Side-chain replacements in a minibinder for a Flavobacteriaceae SGNH esterase

The target is an SGNH hydrolase-type esterase domain-containing protein from Flavobacteriaceae.

Target sequence: MKKTLLLFSLAALLFQTSWAQGRFDEEVQTLKAKYDSLRPSLNPDQKTVVFVGSSSIRMWKNVEEISDQHNIINTGFGGSTAKDLLGYTAPLILDHYPDQVFIYEGDNDIFMKESLDRIMRRMRRIVRRIKKYNPDCQIVLISAKPSIARWSLKGQYQKLNKRFYRWSKRKKNMAYADVWKPMLNGEELKNDLFIEDNLHMNDAGYQIWKTVLQPYLIK

Starting binder sequence: MKSLDEFLEELRAESEGGDLNDAEIREEVERYVRRYAEERFPDGEDAARVAFAIMKYLQFFQGGATEEQLERLQAKIERLEAELRRRAEDDDD

Here is the predicted structure of the unmutated complex.
Amino acid sequence: MKKTLLLFSLAALLFQTSWAQGRFDEEVQTLKAKYDSLRPSLNPDQKTVVFVGSSSIRMWKNVEEISDQHNIINTGFGGSTAKDLLGYTAPLILDHYPDQVFIYEGDNDIFMKESLDRIMRRMRRIVRRIKKYNPDCQIVLISAKPSIARWSLKGQYQKLNKRFYRWSKRKKNMAYADVWKPMLNGEELKNDLFIEDNLHMNDAGYQIWKTVLQPYLIK
Amino acid sequence: MKSLDEFLEELRAESEGGDLNDAEIREEVERYVRRYAEERFPDGEDAARVAFAIMKYLQFFQGGATEEQLERLQAKIERLEAELRRRAEDDDD
């Protein structure tokens, strides 16, 4: 009876070549397939929380242990930047219909020498897209973390973190989660939080992240 | 304006031949759901809240909805719409 779905089938055929191949296309499709398969086992009456961002999120393999009262989704991907996340916002965030989103981006952007203004512009666009779909969606901005490998960039990371903090204070349903300070001992980086690449965290680093982030989970 | 029952019947028919995991089909169903919400709520954020609630539940109904699932969706929509109308009345002071 409904002609609308027929028209969509025809329109889908007309748009088959509209997607340019991006470097994360296969990883994003793998994440889509994973959560499409898991969705029947998720609880439709629980709040859905998406953790999204770069490799620190991707490599957090047991993030769902942060809560058994939420549907926890991890769509962390590659060594992504805010520009990359902006381009994949739909499959990595919107298509999961989250009540809350934790975002970790900006780390690789600074390493790749992107300006703070550009990073902030892209992050604001991501959040605007989320809020358009769910005006009540809670956003948690995870601060950039310190690392041994990128310690020389700490000044730029601290400036980015200050901008995230100020932004979160101006906006409804936004919070800033500080992982920078807890990963320090005074002014010095805790050196035992990283694997051999001196950039990515081991279990002790993720335990700090769990402790910091768990209180931000939506009620 | 359509009743909620009429909307749910049309929504089921609109989604019957499609897989909401397919992005193009999901986008069309979202447009349909958004039009329903916008016709009932002139406040754009309230319309978005209704559309979000509908779409969130639809993603769990792979392979067709049971009678029980449709009744649960209907009850959730009615509760949300009543809450939104109550908030609008309270804000008018």
């Amino acid at each position: 009876m409904k002609k609308t779905l027929l028209l969509f089938s025809l329109a889908a055929l007309l748009f088959q070549t509209s997607w340019a191949q991006g470097r994360f296309d296969e990883e994003v499709q793998t994440l889509k397939a994973k959560y499409d398969s898991l969705r029947p086992s998720l609880n439709p009456d629980q709040k859905t929380v998406v953790f999204v961002g770069s490799s620190s999120i991707r490599m957090w393999k047991n993030v769902e242990e942060i809560s058994d009262q939420h549907n926890i989704i991890n769509t962390g991907f590659g060594g992504s930047t805010a520009k990359d996340l902006l381009g994949y916002t739909a499959p990595l965030i919107l298509d999961h219909y989250p009540d809350q989103v934790f975002i970790y981006e900006g780390d690789n952007d600074i390493f790749m020498k992107e300006s703070l203004d550009r990073i902030m512009r892209r992050m604001r666009r991501i959040v605007r897209r989320i809020k358009k779909y769910n005006p009540d969606c809670q956003i948690v901005l995870i601060s950039a973390k310190p690392s041994i490998a990128r310690w020389s960039l700490k000044g730029q990371y601290q400036k980015l973190n200050k901008r995230f903090y100020r932004w979160s204070k101006r906006k409804k349903n936004m919070a800033y989660a500080d992982v920078w300070k807890p990963m320090l001992n005074g002014e010095e980086l805790k050196n035992d939080l990283f694997i051999e690449d001196n950039l990515h965290m081991n279990d002790a680093g993720y335990q700090i992240w769990k402790t910091v982030l768990q209180p931000y989970l939506i009620k | 304006m359509k009743s909620l029952d009429e909307f749910l019947e049309e929504l089921r028919a609109e989604s019957e031949g499609g897989d909401l995991n397919d992005a193009e089909i999901r986008e069309e169903v979202e447009r349909y759901v958004r039009r329903y919400a916008e016709e009932r709520f002139p406040d754009g954020e309230d319309a978005a809240r209704v559309a979000f609630a509908i779409m969130k539940y639809l993603q769990f109904f792979q392979g067709g909805a049971t009678e029980e699932q449709l009744e649960r969706l209907q009850a959730k929509i009615e509760r949300l719409e009543a809450e939104l109308r109550r908030r609008a009345e309270d804000d008018d002071d």

None of these binders has been made or tested, so every structure and binding effect here is a computed prediction.

1. Q: F52, in the binder's third helix, rests against target Y97, P98, Y133 and N134. Is F52L predicted to make the binder stick better? A: No, predicted binding is far worse, and the starting design remains the running best. The variant has no reliable docked arrangement. Leucine is still hydrophobic, but probably cannot replace a broad, flat ring among the target's tyrosines.

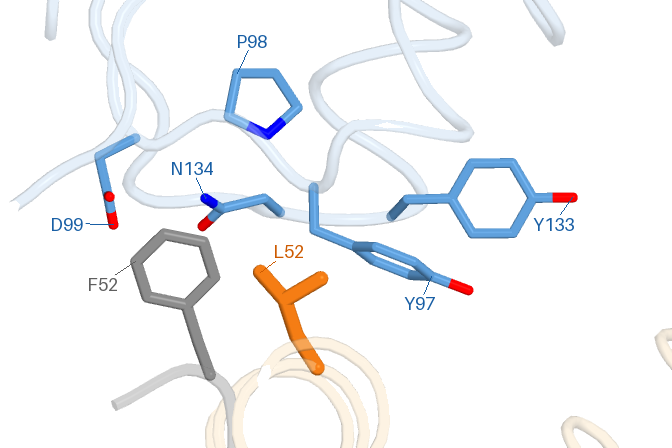
F52L near target Y97, P98, Y133 and N134, with the old side chain gray, the new one orange and target residues blue. These views use one predicted model apiece and draw its polar contacts as dashes; a bond that most other predictions lack is treated as absent in the text.

2. Q: Binder R49 lies against target P135 and forms a salt bridge with D136, one helical turn from F52 and its tyrosine neighbors. Would R49Q/F52L be expected to raise or lower binding relative to the running best? A: Lower it sharply, most likely, so neither replacement stays. Again no dependable complex emerges. Glutamine cannot form the salt bridge, but F52L is already so damaging that the cost of R49Q is unknown.

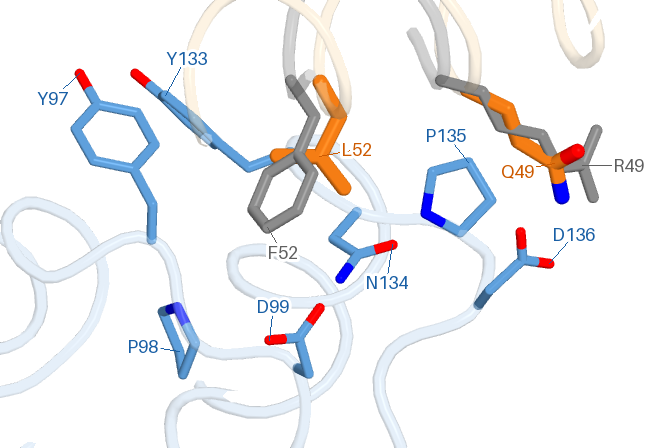
R49Q/F52L laid onto the earlier pose, near target Y97, Y133, P135 and D136.

3. Q: In the binder's second helix, E27 has no lasting contact and E30 hydrogen-bonds to target Y97. How does predicted affinity change with E27R/E30R? A: It rises, making this the running best. The binder repositions, with R27 grazing target F15 and R30 lying against Y133 and hydrogen-bonding to it. Arginine's long, polar-tipped side chain plausibly suits a tyrosine, though the two replacements share the credit.

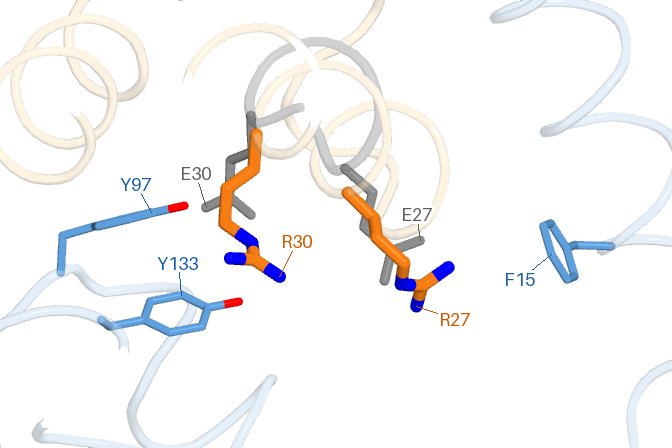
E27R/E30R with target F15, Y97 and Y133.

4. Q: E10, in the binder's first helix, touches target M1, while binder R30 engages target Y133. True or false: E10A/R30L is predicted to weaken binding? A: True, and the pair is dropped. Neither new residue keeps a contact. As the binder moves, its E14 leaves target T4 and its loop residue N21 leaves K32 and D36. Both side chains may simply be too short to reach their former partners.

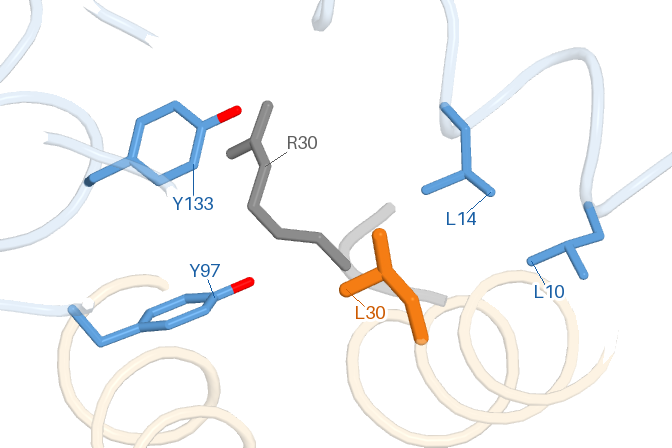
R30L with target L10, L14, Y97 and Y133.

5. Q: I need a binder predicted to be at least as good as the running best. Does E14R/R30L clear that bar, given that first-helix E14 hydrogen-bonds to target T4 and R30 to target Y133? A: No, the modelled binding falls far short. Neither replacement holds onto the target, and in the altered pose binder N21 loses K32, D36 and R39. Two setbacks with R30L suggest that leucine is a poor partner for Y133 here, although it is never tried alone.

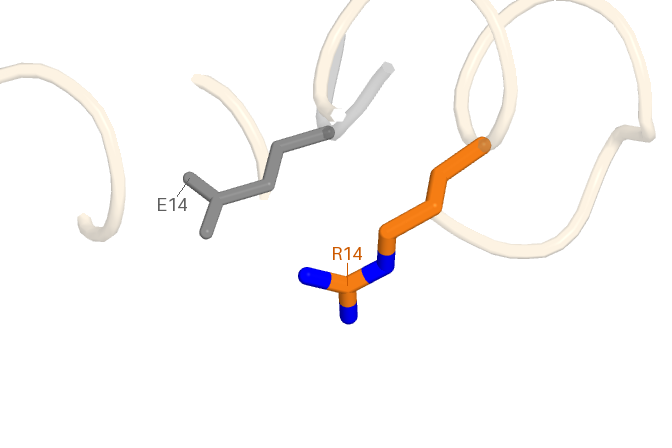
E14R, with the old binder laid onto the new pose and no target residue close enough to draw.

6. Q: Binder E14 contacts target T4. Q59, in the third helix, sits against target R39 and Y97 and hydrogen-bonds to R39 and the H96 backbone. Does E14R/Q59L improve predicted binding? A: No, it worsens it, and the running best stands. R14 finds no partner, while L59 touches target H96 and Y97 but cannot hydrogen-bond through its side chain. The binder resettles, its first helix gaining contacts with target L6, S9 and L13 while its N21 disengages. The lost polar contacts may outweigh the new packing, but either replacement could be responsible.

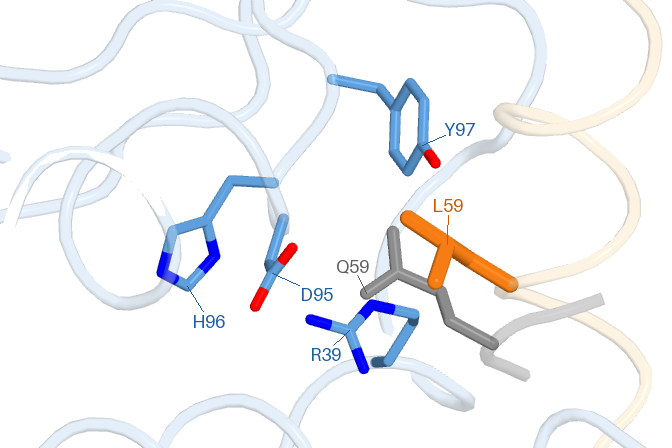
Q59L near target R39, D95, H96 and Y97, with the old binder laid onto the new pose.

7. Q: In the binder's second helix, R26 forms a salt bridge with target D95, close to the like-charged R39, and R34 brushes target K132. Should R26M/R34Y raise or lower predicted binding? A: Lower it, most likely, so it is set aside. M26 makes no lasting contact, while Y34 meets target Y133 and hydrogen-bonds to its backbone. Binder R30 switches to target D95 and Y97, and binder N21 loses K32 and D36. Removing the arginine that pairs with D95 may encourage this rearrangement, though Y34 could also drive it.

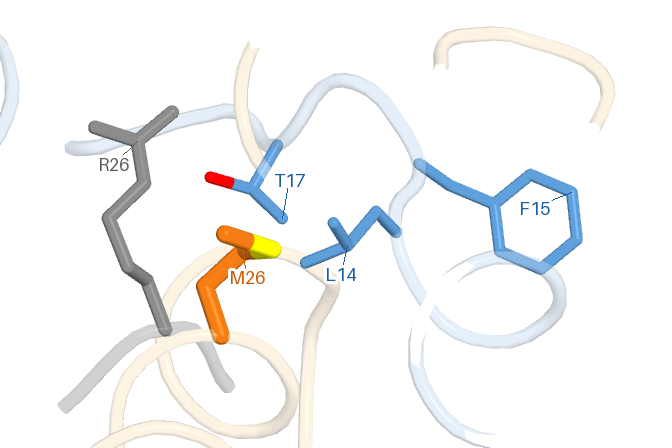
R26M near target L14, F15 and T17, with the old binder laid onto the new pose.

8. Q: E45, in the binder's third helix, leans on target P135. What does E45D do to predicted affinity? A: It rises, and E45D joins the running best. The shorter acid still touches P135, while elsewhere binder E14 and Y32 gain contacts with target M1 and T4. The local contacts do not explain the improvement.

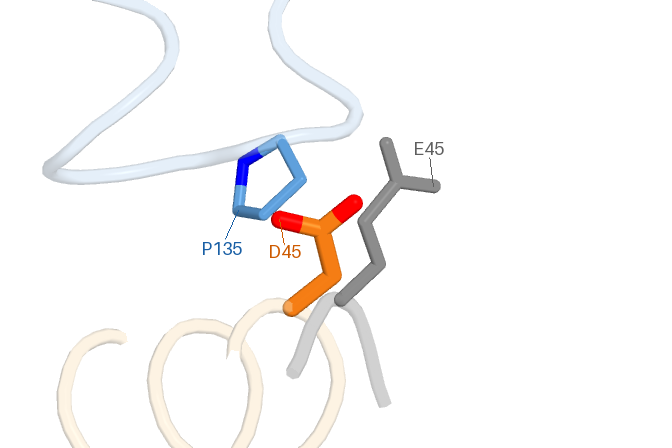
E45D beside target P135.

9. Q: Binder A23, early in the second helix, has no regular partner, and third-helix G63 only skims target R39 and P40. True or false: A23P/G63A makes a weaker binder in the model? A: False, predicted binding strengthens, and both are carried forward. P23 meets target K32, A63 rests on R39, and binder K56 gains a hydrogen bond to the target's Y97 backbone. Proline often suits the start of a helix and may steady the segment beside binder N21, but this step cannot separate the two effects.

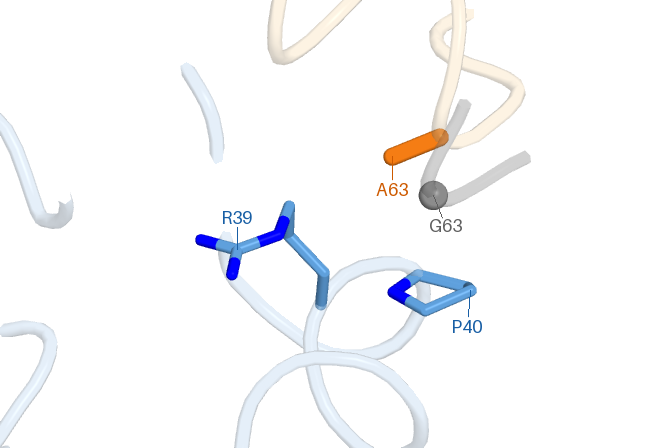
G63A with target R39 and P40.

10. Q: Binder F52 now contacts target Y97, Y133 and N134. Is F52W expected to be at least as good as the running best? A: Yes, it roughly matches it in predicted binding, but without a gain F52 stays. Tryptophan keeps those partners and adds target L94 and P98, while binder N21 loses its hydrogen bond to R39. Alongside F52L, this suggests that an aromatic ring matters and extra size adds little.

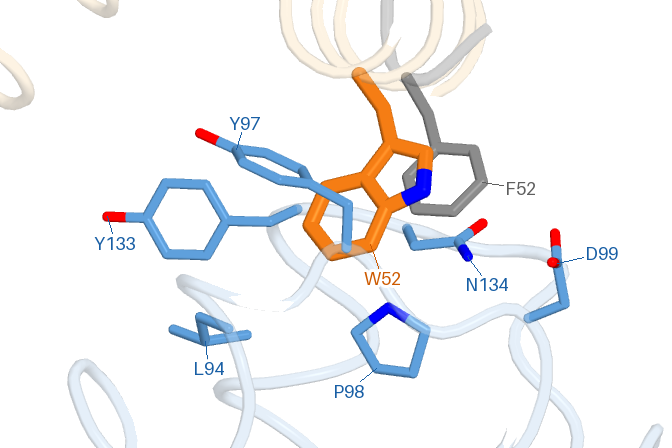
F52W among target L94, Y97, P98, Y133 and N134.

11. Q: G18, in the loop after the binder's first helix, makes no sustained contact. Is G18L predicted to help the binder stick? A: No, predicted binding stays about where it was, and the replacement is not kept. Leucine also finds no partner, which probably explains its lack of benefit. Binder N21 loses its bond to target R39 and binder I25 leaves target F8, at no apparent cost.

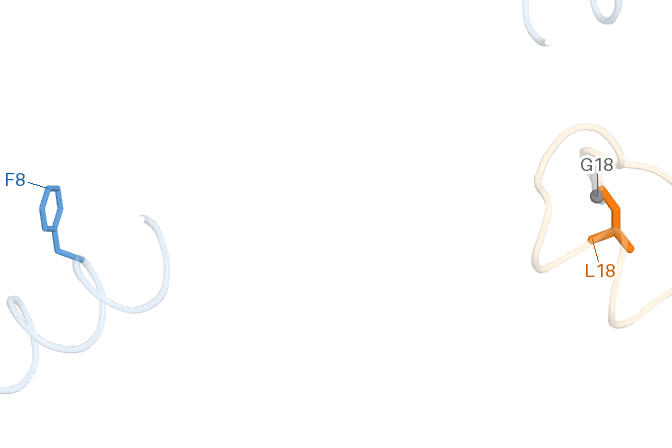
G18L near target F8.

12. Q: Binder N21 touches target D36 and hydrogen-bonds to K32 through its backbone, as well as to R39. Binder A63 also rests on R39. Would N21P/A63L be expected to raise or lower binding? A: Lower it greatly, so the running best is unchanged. Both positions lose contact, and as the binder moves, its F52 leaves target Y133 and its K56 loses the Y97 backbone bond. Proline lacks both asparagine's polar side chain and a backbone NH, while leucine may be too bulky beside R39. Either could cause the drop.

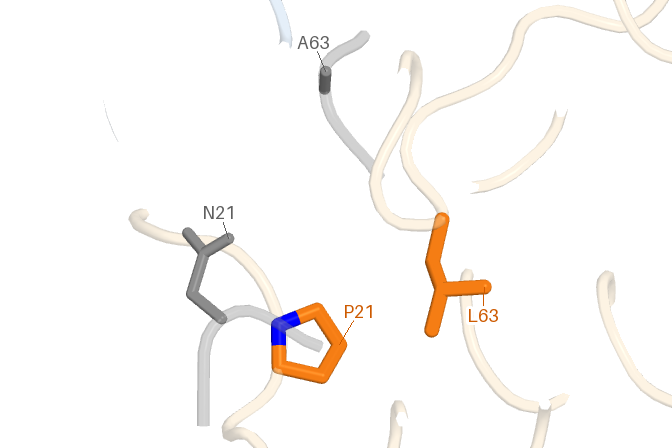
N21P/A63L, with the old binder laid onto the new pose and no target residue close enough to draw.

13. Q: Binder G18 has no partner, and A63 touches target R39. How does predicted affinity respond to G18L/A63G? A: It holds steady, and neither is adopted. L18 remains unengaged, and G63 only grazes target P40. Since G18L alone is also neutral, alanine's methyl group appears to add little, making A23P the likelier source of the gain in step 9.

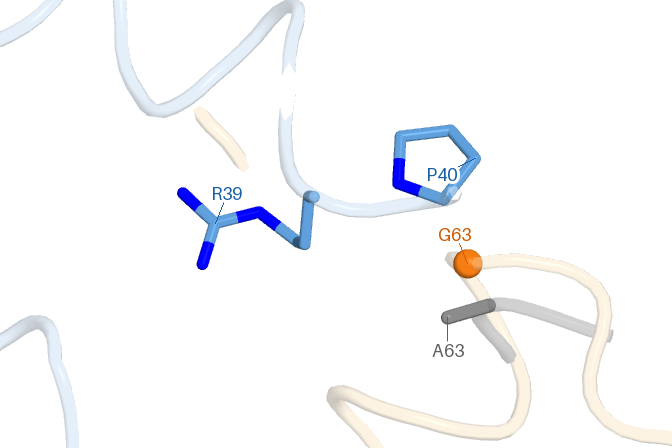
A63G with target R39 and P40.

14. Q: G17, at the end of the binder's first helix, lightly touches target F8. True or false: G17S weakens predicted binding? A: False, it hardly changes, and glycine stays. Serine makes no lasting contact, so the faint touch on F8 seems dispensable.

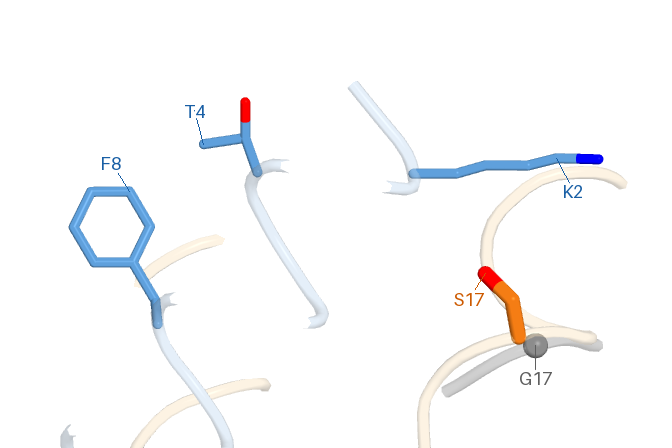
G17S near target K2, T4 and F8.

15. Q: Binder loop residue D22 grazes target A12, and L73, in the fourth helix, lies against target P44. Does D22M/L73N at least equal the running best in predicted binding? A: Yes, it is about level, though not carried forward. M22 still only grazes A12, and N73 hydrogen-bonds to the P44 backbone. Binder F60 loses target L42 and N43, and binder N21 loses its bond to R39. The new hydrogen bond may offset the lost packing.

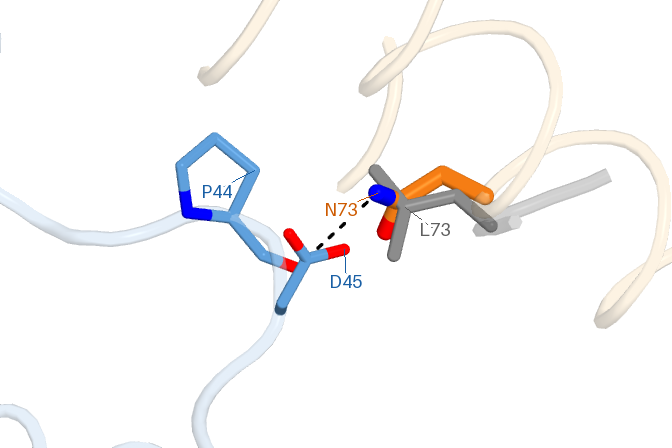
L73N with target P44 and D45.

The best design overall comes from step 9. It carries A23P/E27R/E30R/E45D/G63A and is predicted to bind far better than the start.

Final binder sequence: MKSLDEFLEELRAESEGGDLNDPEIRREVRRYVRRYAEERFPDGDDAARVAFAIMKYLQFFQAGATEEQLERLQAKIERLEAELRRRAEDDDD

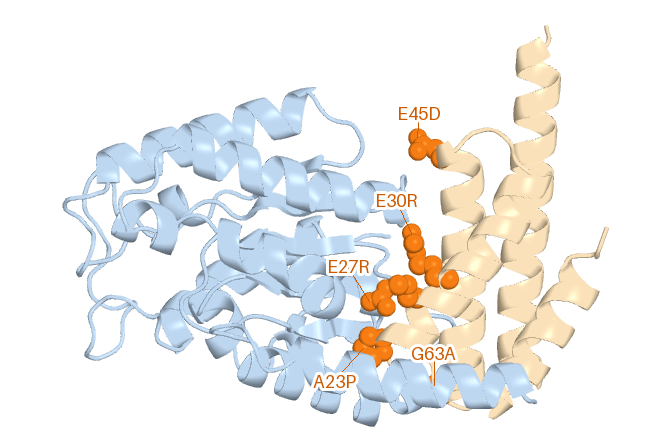
The final complex, with the target pale blue, the binder pale orange and side chains that differ from the start shown as orange spheres.

For this target, the predictions favor an aromatic ring at binder position 52, phenylalanine or tryptophan, against target Y97, Y133 and N134. Around it, they favor arginine at 30 beside target Y133, aspartate over glutamate at 45 beside P135, and proline at 23 beside K32. Glycine and alanine serve about equally at 63.

The best model also pairs binder R26, R49, K56 and R72 with target D95, D136, D99 and D45, respectively, and sets the polar Q59 against target R39 and Y97. None of these is replaced alone, so their individual worth is uncertain. Binder N21's hold on target K32 and D36 disappears in several designs predicted to be weaker, whereas its bond to R39 seems expendable.

The clearest thing to avoid is leucine at binder position 52. The predictions also disfavor the combinations containing R30L, E14R, R26M/R34Y or N21P/A63L, all of which strip polar contacts and move the binder. The replacements tried at positions 17, 18, 22 and 73 bring no predicted gain.